Fitting a nanobody to the helices of a PTS subunit IIA

How can a binder cover greasy side chains while accommodating the charges beside them? That is the problem at this site on PTS lactose/cellobiose transporter subunit IIA from Spiroplasma, where helices present leucines and methionines among glutamates, glutamines and a lysine.

Target sequence: MSIKEKEKSSNIDFEKISLEIISSAGKAKSLAIEAITLAKEAQFETALKMIDEANDNITKALQSHMSVIVEEGKGYQLPFSVLFMHSEDHLLTTQMMIEISKEFINLYQFINRKK

Starting nanobody (VHH): QVQLVESGGGLVQAGGSLRLSCAASGNIGSINEVGWYRQTPGSQRELVATIFLVRGRKAGNTNYVDSVKGRFTISGDNAKNTVYLQMSSLKPEDTAVYYCNLNSMPFGSRDAYNYWGQGTQVTVSS

Predicted complex (target, then binder):
């Protein structure tokens, strides 16, 4: 990486990206939790649609996050940002919540078929 | 270890079509950005198209450089771990070595891994 390329690195608006990630992850987390409730009520098709919506809400956040991490891997020194670190916590915990919610839907489907 | 293998290049007449393939082998993460780049001698690699995939499914929008919009289409095949670049209405200025690039992130990690293929030559005759 040349010094010139480091100096030309894009100005990443960490505040804007961070707030977008937090907002998108919050919406996705709520949808994933709600999907579990629907699965408890045997509304499996609706629960799975809600998981799809959760994934749609988090997609831009996943892309934005990857773009920042890729720039870091190129050797660009990213500024320290508590807000960005907080947004990463939201994003990563929401990814886990979506996966756990899908497993709960599978579990309730299995239980329902055993009846 | 991930390896990317491009295929589908060759010689084609102007106005013709080619489909490039980028097949990934090995363990890749769940969050992936695949890009096609092209390079002519003496120039830097130019981004051509990108696709963002989560668990092998297209997520968000594909992106294209202006010069190929409406002529090239990037797509994925989850069952084959393969990304395609369908190239139509080819022009002599599309002649280049085409490279596949993968940025991959495992679930639960903030680490991204970058891989390049070896390239495949596309030659468009007038």

All structures and all verdicts on binding here come from computation rather than measurement. Numbering runs sequentially along each chain, without an antibody scheme, and residues belong to the binder unless marked as the target's. Each trial mutates the running best, initially the starting nanobody.

1. Where does the E33W/N103F variant land relative to the running best? Prediction: Far below it. Beforehand, E33 in CDR1 grazes target M66, and N103 in CDR3 rests against target V70. With both rings installed, the nanobody has no reliable placement. Crowding is a possible cause, but there are no dependable new contacts to show it. Neither mutation is kept.

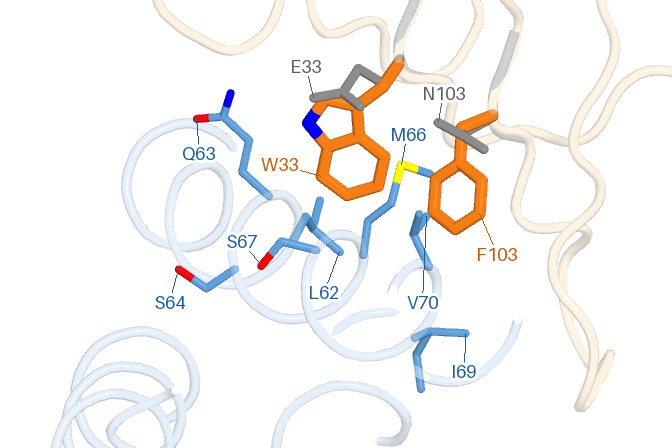
E33W/N103F overlaid on the earlier pose near target L62, M66, I69 and V70, with old side chains gray, new ones orange and target residues blue. Here and below, any dashes link polar atoms that lie close in one sampled model; the discussion ignores those that don't recur across predictions.

2. How would you characterise the impact of S109E/D111V on the bound state? Prediction: Its stability is essentially unaltered. Position 109 gives up a faint contact with target L92, while V111 brushes target I69, where the aspartate had no lasting partner. R110 also settles against target E88. Both mutated CDR3 positions appear peripheral in this pose, and the starting design stays.

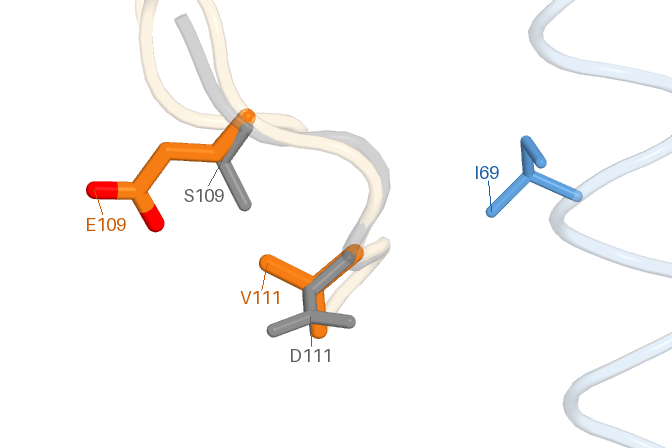
S109E/D111V shown with target I69.

3. If the running best acquires F52D/F107W, which direction does binding move? Prediction: Sharply downward, most likely. F52 in CDR2 lies across target L62, Q63 and M66, and F107 in CDR3 covers target Q95, M96 and E99. The variant cannot be positioned with confidence. Aspartate would bring charge to a largely nonpolar patch, and tryptophan may be too broad, so either could be responsible. Both are dropped.

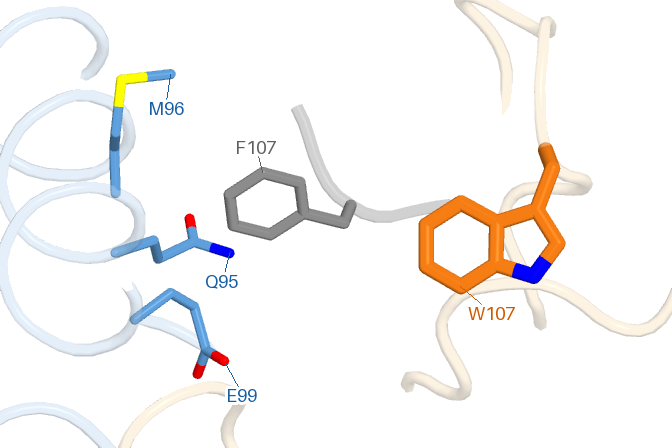
F107W overlaid on the earlier pose, beside target Q95, M96 and E99.

4. Is the N103Y/G108L variant a stronger or a weaker candidate for binding? Prediction: Stronger, it seems. Y103 keeps the contact with target V70 and extends to target G73, whose lack of a side chain may leave room for a ring. G108 only skims target L92, whereas L108 nestles against target Q95 and M96. Elsewhere, E33 takes over from I31 in pressing on target M66, and framework N61 gains a backbone hydrogen bond with target Q63. Burying more nonpolar surface plausibly helps, though the credit belongs to the pair. This variant becomes the running best.

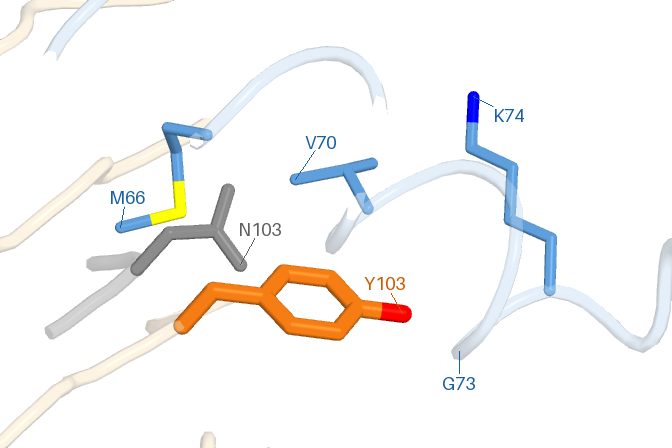
N103Y beside target M66, V70, G73 and K74.

5. Does F107Q/S109M improve, impair or maintain binding? Prediction: It likely impairs it. F107 lies against target Q95 and E99, which Q107 hardly reaches. M109, like the serine, only grazes target L92. The likeliest reading is that a flexible amide covers the carbon stems of those polar target side chains less well than a flat ring, and methionine adds little in return. The running best stands.

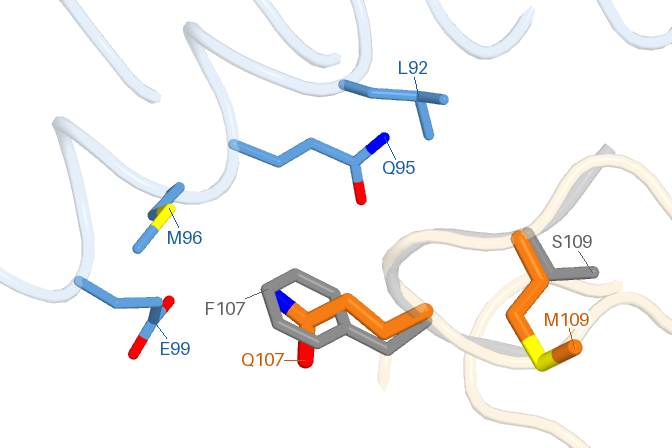
F107Q/S109M with target L92, Q95, M96 and E99.

6. Where does L108G/R110Y land against the running best? Prediction: On par. L108 had contacts with target Q95 and M96. R110 lay along target I69 and E88 and formed salt bridges to target E72 and E88. Neither replacement holds a lasting contact, and the nanobody sits differently. The lost contacts do not explain the tie, though the new pose may compensate. The pair is not adopted.

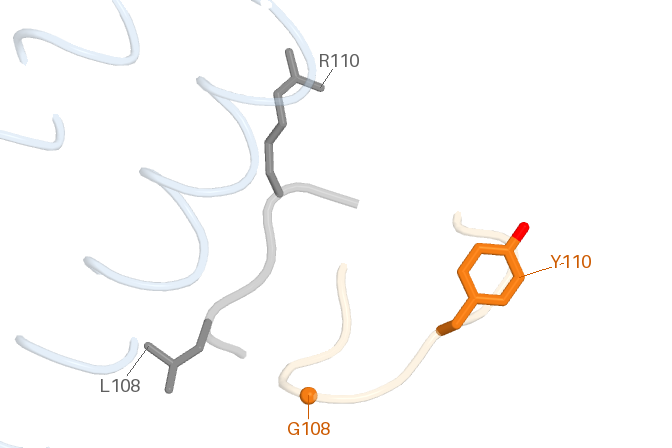
L108G/R110Y with the old binder overlaid on the new pose and no target residue near enough to draw.

7. What does A59V/R110S do to the bound state? Prediction: It leaves it about as stable. Position 59 in CDR2 stays marginal, brushing target T59 and L62 instead of T59 and Q63. Serine loses the arginine's packing and salt bridges, and the pose again changes. R110 may therefore help select one orientation without being essential to predicted binding. The running best is unchanged.

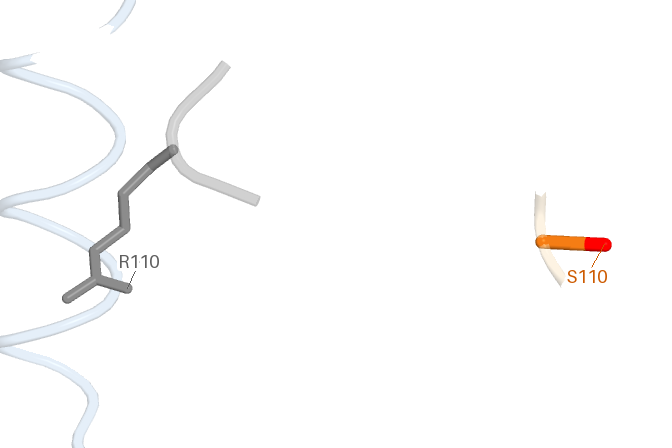
R110S with the old binder overlaid on the new pose and no target residue within drawing range.

8. Suppose the running best acquires Y103R/L108K: which way does binding move? Prediction: Steeply downward, most likely. The tyrosine on target V70 and G73 and the leucine on target Q95 and M96 both become long cations, and no trustworthy pose emerges. Stripping water from charged groups to cover uncharged surface is costly, which may account for the drop. Both mutations are discarded.

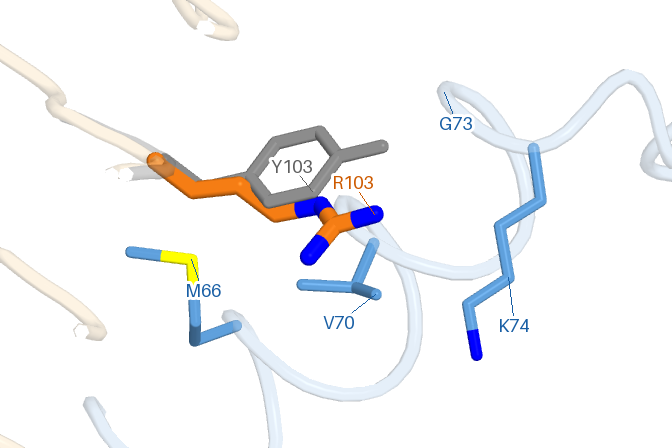
Y103R overlaid on the earlier pose, near target M66, V70, G73 and K74.

9. Does E33Y/L108F make a stronger or a weaker candidate? Prediction: Much weaker, it seems. Where E33 leans only on target M66, Y33 meets target L62, H65, M66 and I69 and hydrogen bonds to that histidine. Y103 also reaches target I69. But the pose shifts, and F108 loses the leucine's hold on target Q95 and M96. I31 comes off target L62, M105 comes off target M66, and the N61 hydrogen bond disappears. One well-connected ring apparently cannot repay disruption across the interface. Neither mutation stays.

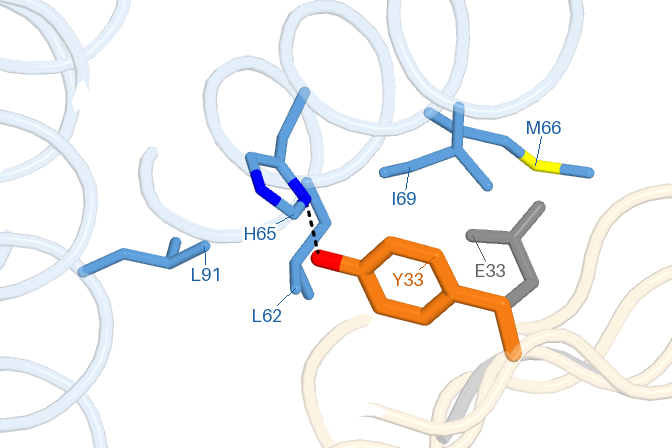
E33Y with target L62, H65, M66, I69 and L91, the old binder overlaid on the new pose.

10. Is R55D/Y113D expected to improve, impair or maintain binding? Prediction: It likely improves it. R55 in CDR2 forms a salt bridge with target E99 but also sits near the positive target K102. D55 has no persistent contact, nor does position 113 before or after, and I31 loosens from target L62. Relief of repulsion from the lysine is plausible, but the contacts do not settle the cause or which mutation matters. Both enter the running best.

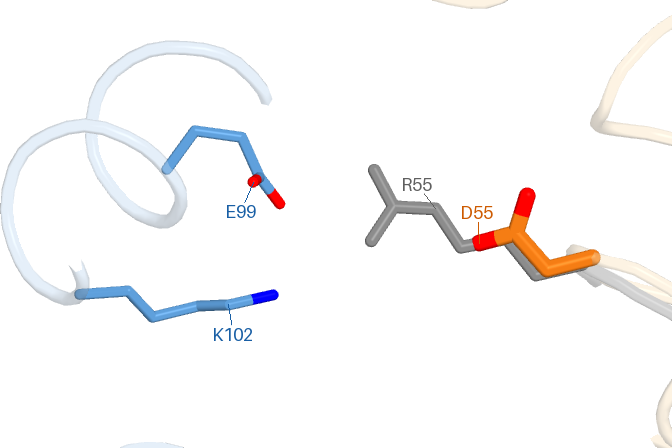
R55D with target E99 and K102.

11. Where does Y103L/S109K stand relative to the running best? Prediction: Far below it. Y103 spans target V70 and G73, while S109 only skims target L92, and the variant finds no dependable placement. A branched leucine may be a poor substitute for the flat tyrosine, although a lysine near the target's leucine could also hurt. The pair is set aside.

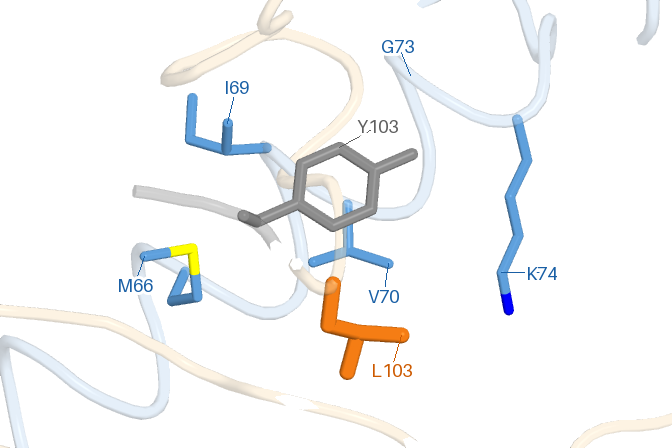
Y103L overlaid on the earlier pose, among target M66, I69, V70, G73 and K74.

12. How does I31Y/S109Y affect the bound state? Prediction: It is strongly destabilised. I31 lightly touches target L62, M66 and Q95, whereas Y31 presses on that leucine and hydrogen bonds to the glutamine. E33 also gains target V70. However, Y109 loses the serine's faint contact with target L92, and F107 parts from target E99. Added bulk may disturb CDR3, though these contacts hardly explain so large a fall. The running best holds.

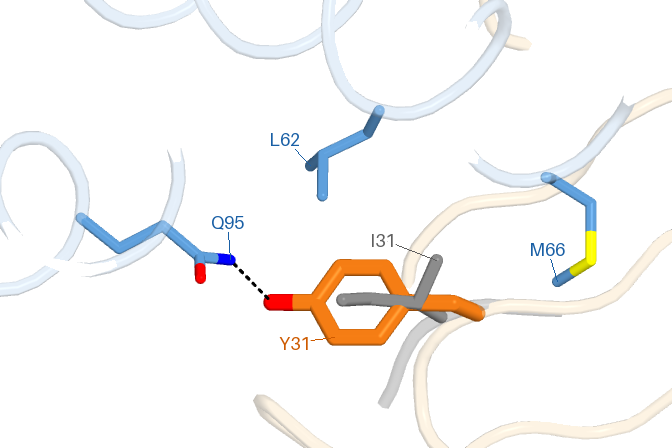
I31Y beside target L62, M66 and Q95.

13. If the running best takes on Y103Q/L108N, where does binding go? Prediction: Downward, most likely. Q103 keeps target V70 but trades target G73 for M66. N108 sits against target L92 and M96, with a backbone hydrogen bond to target Q95. I31, F52 and F107 gain packing, while E33 leaves target M66, M105 leaves target H65 and N61 loses its hydrogen bond. The amides still make contact, but probably gain less from burial than tyrosine and leucine. They are not retained.

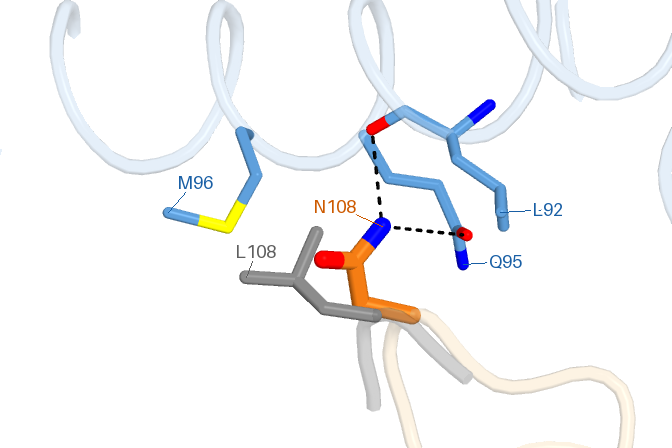
L108N with target L92, Q95 and M96.

14. Is F52G/R110D a stronger or a weaker candidate? Prediction: Weaker, it seems. Glycine removes the ring covering target L62, Q63 and M66, leaving only glancing contact with the leucine and methionine. D110 loses the salt bridges to target E72 and E88, and the nanobody adopts another pose. Lost packing and repulsion between acids may both contribute. Neither mutation is carried forward.

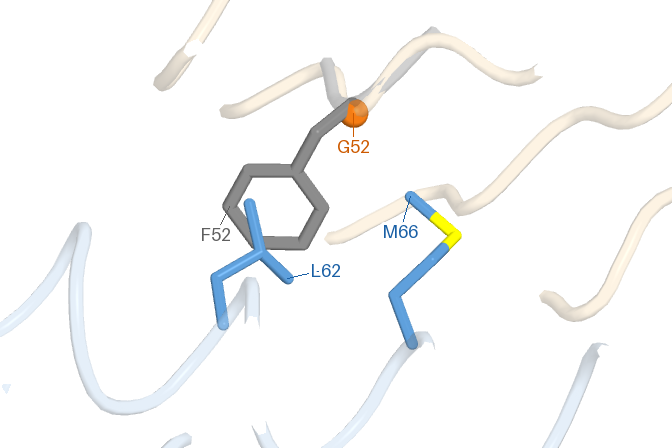
F52G near target L62 and M66, the old binder overlaid on the new pose.

15. Will F107V/R110E improve, impair or maintain binding? Prediction: It likely impairs it severely. No credible pose remains. Valine probably lacks the reach of F107 toward target Q95 and E99, and glutamate would face the negative target E72 and E88 that R110 pairs with. The two effects cannot be separated, and the running best remains.

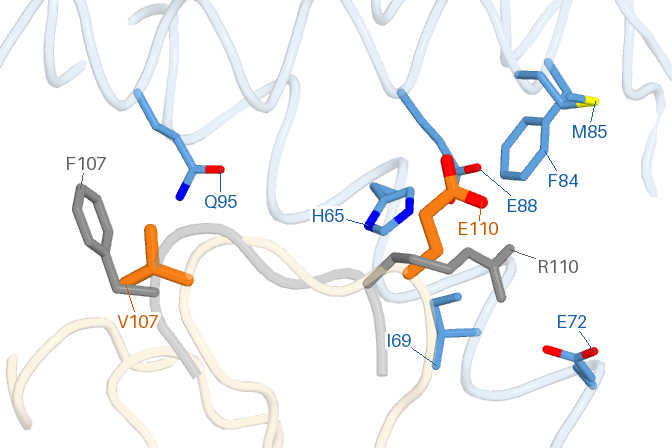
F107V/R110E overlaid on the earlier pose, with target residues including I69, E72, E88 and Q95.

16. Where does I31V/Y103R land relative to the running best? Prediction: Far below it. V31 firms up a light contact with target L62, and A59 settles on target T59. R103 keeps target V70 but loses target G73 and brings its charge close to target K74. E33 also slips off target M66, and M105 off target H65 and I69. Repulsion may be unsettling the neighbouring packing, though the arginine is not tested alone. Both mutations are rejected.

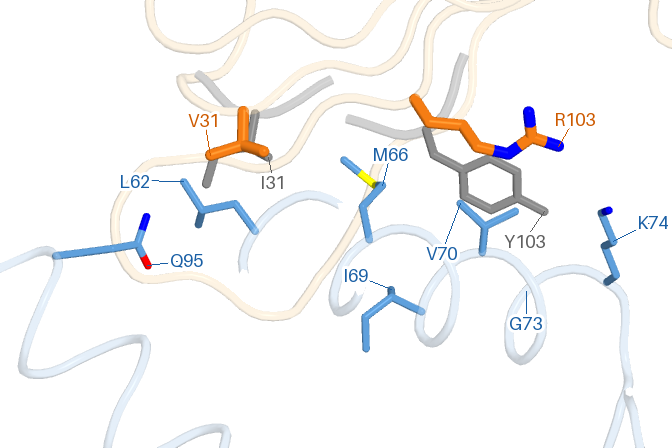
I31V/Y103R with target residues including L62, M66, V70, G73 and K74.

The best design overall comes from trial 10 and carries R55D/N103Y/G108L/Y113D. It is predicted to bind far better than the starting nanobody, with moderate confidence in the modelled interface.

Final sequence: QVQLVESGGGLVQAGGSLRLSCAASGNIGSINEVGWYRQTPGSQRELVATIFLVDGRKAGNTNYVDSVKGRFTISGDNAKNTVYLQMSSLKPEDTAVYYCNLYSMPFLSRDADNYWGQGTQVTVSS

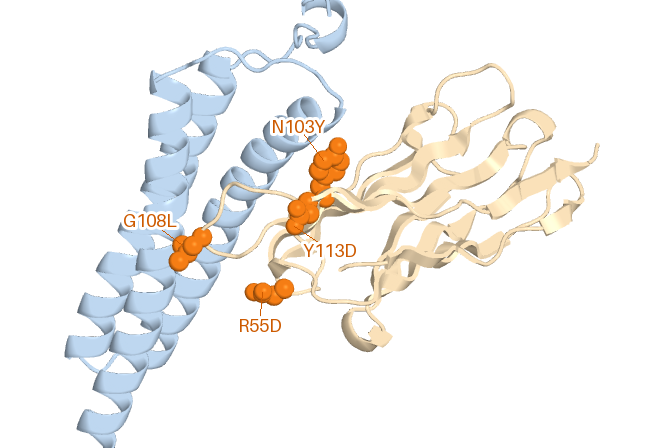
The whole final complex, with the target pale blue, the binder pale orange and the R55D/N103Y/G108L/Y113D side chains as orange spheres.

What does this target want from a binder? The predictions favor aromatic and aliphatic side chains spread along its helices: F52 on target L62, Q63 and M66; Y103 on target V70 and G73; M105 on target H65, M66 and I69; F107 on target Q95 and E99; and L108 on target Q95 and M96. E33 against target M66 and the backbone hydrogen bond between N61 and target Q63 support this packing. A positive R110 suits target E72 and E88, although variants with a neutral residue there draw level in other poses.

Because the mutations come in pairs, the cautions are inferences. The predictions disfavor designs with large rings at 33, replacements for the phenylalanines at 52 and 107, positive charge at 103 or 108, or an acid at 110. They lean toward keeping arginine away from target K74 and K102, and toward preserving the packing of the whole interface over adding contacts at one spot.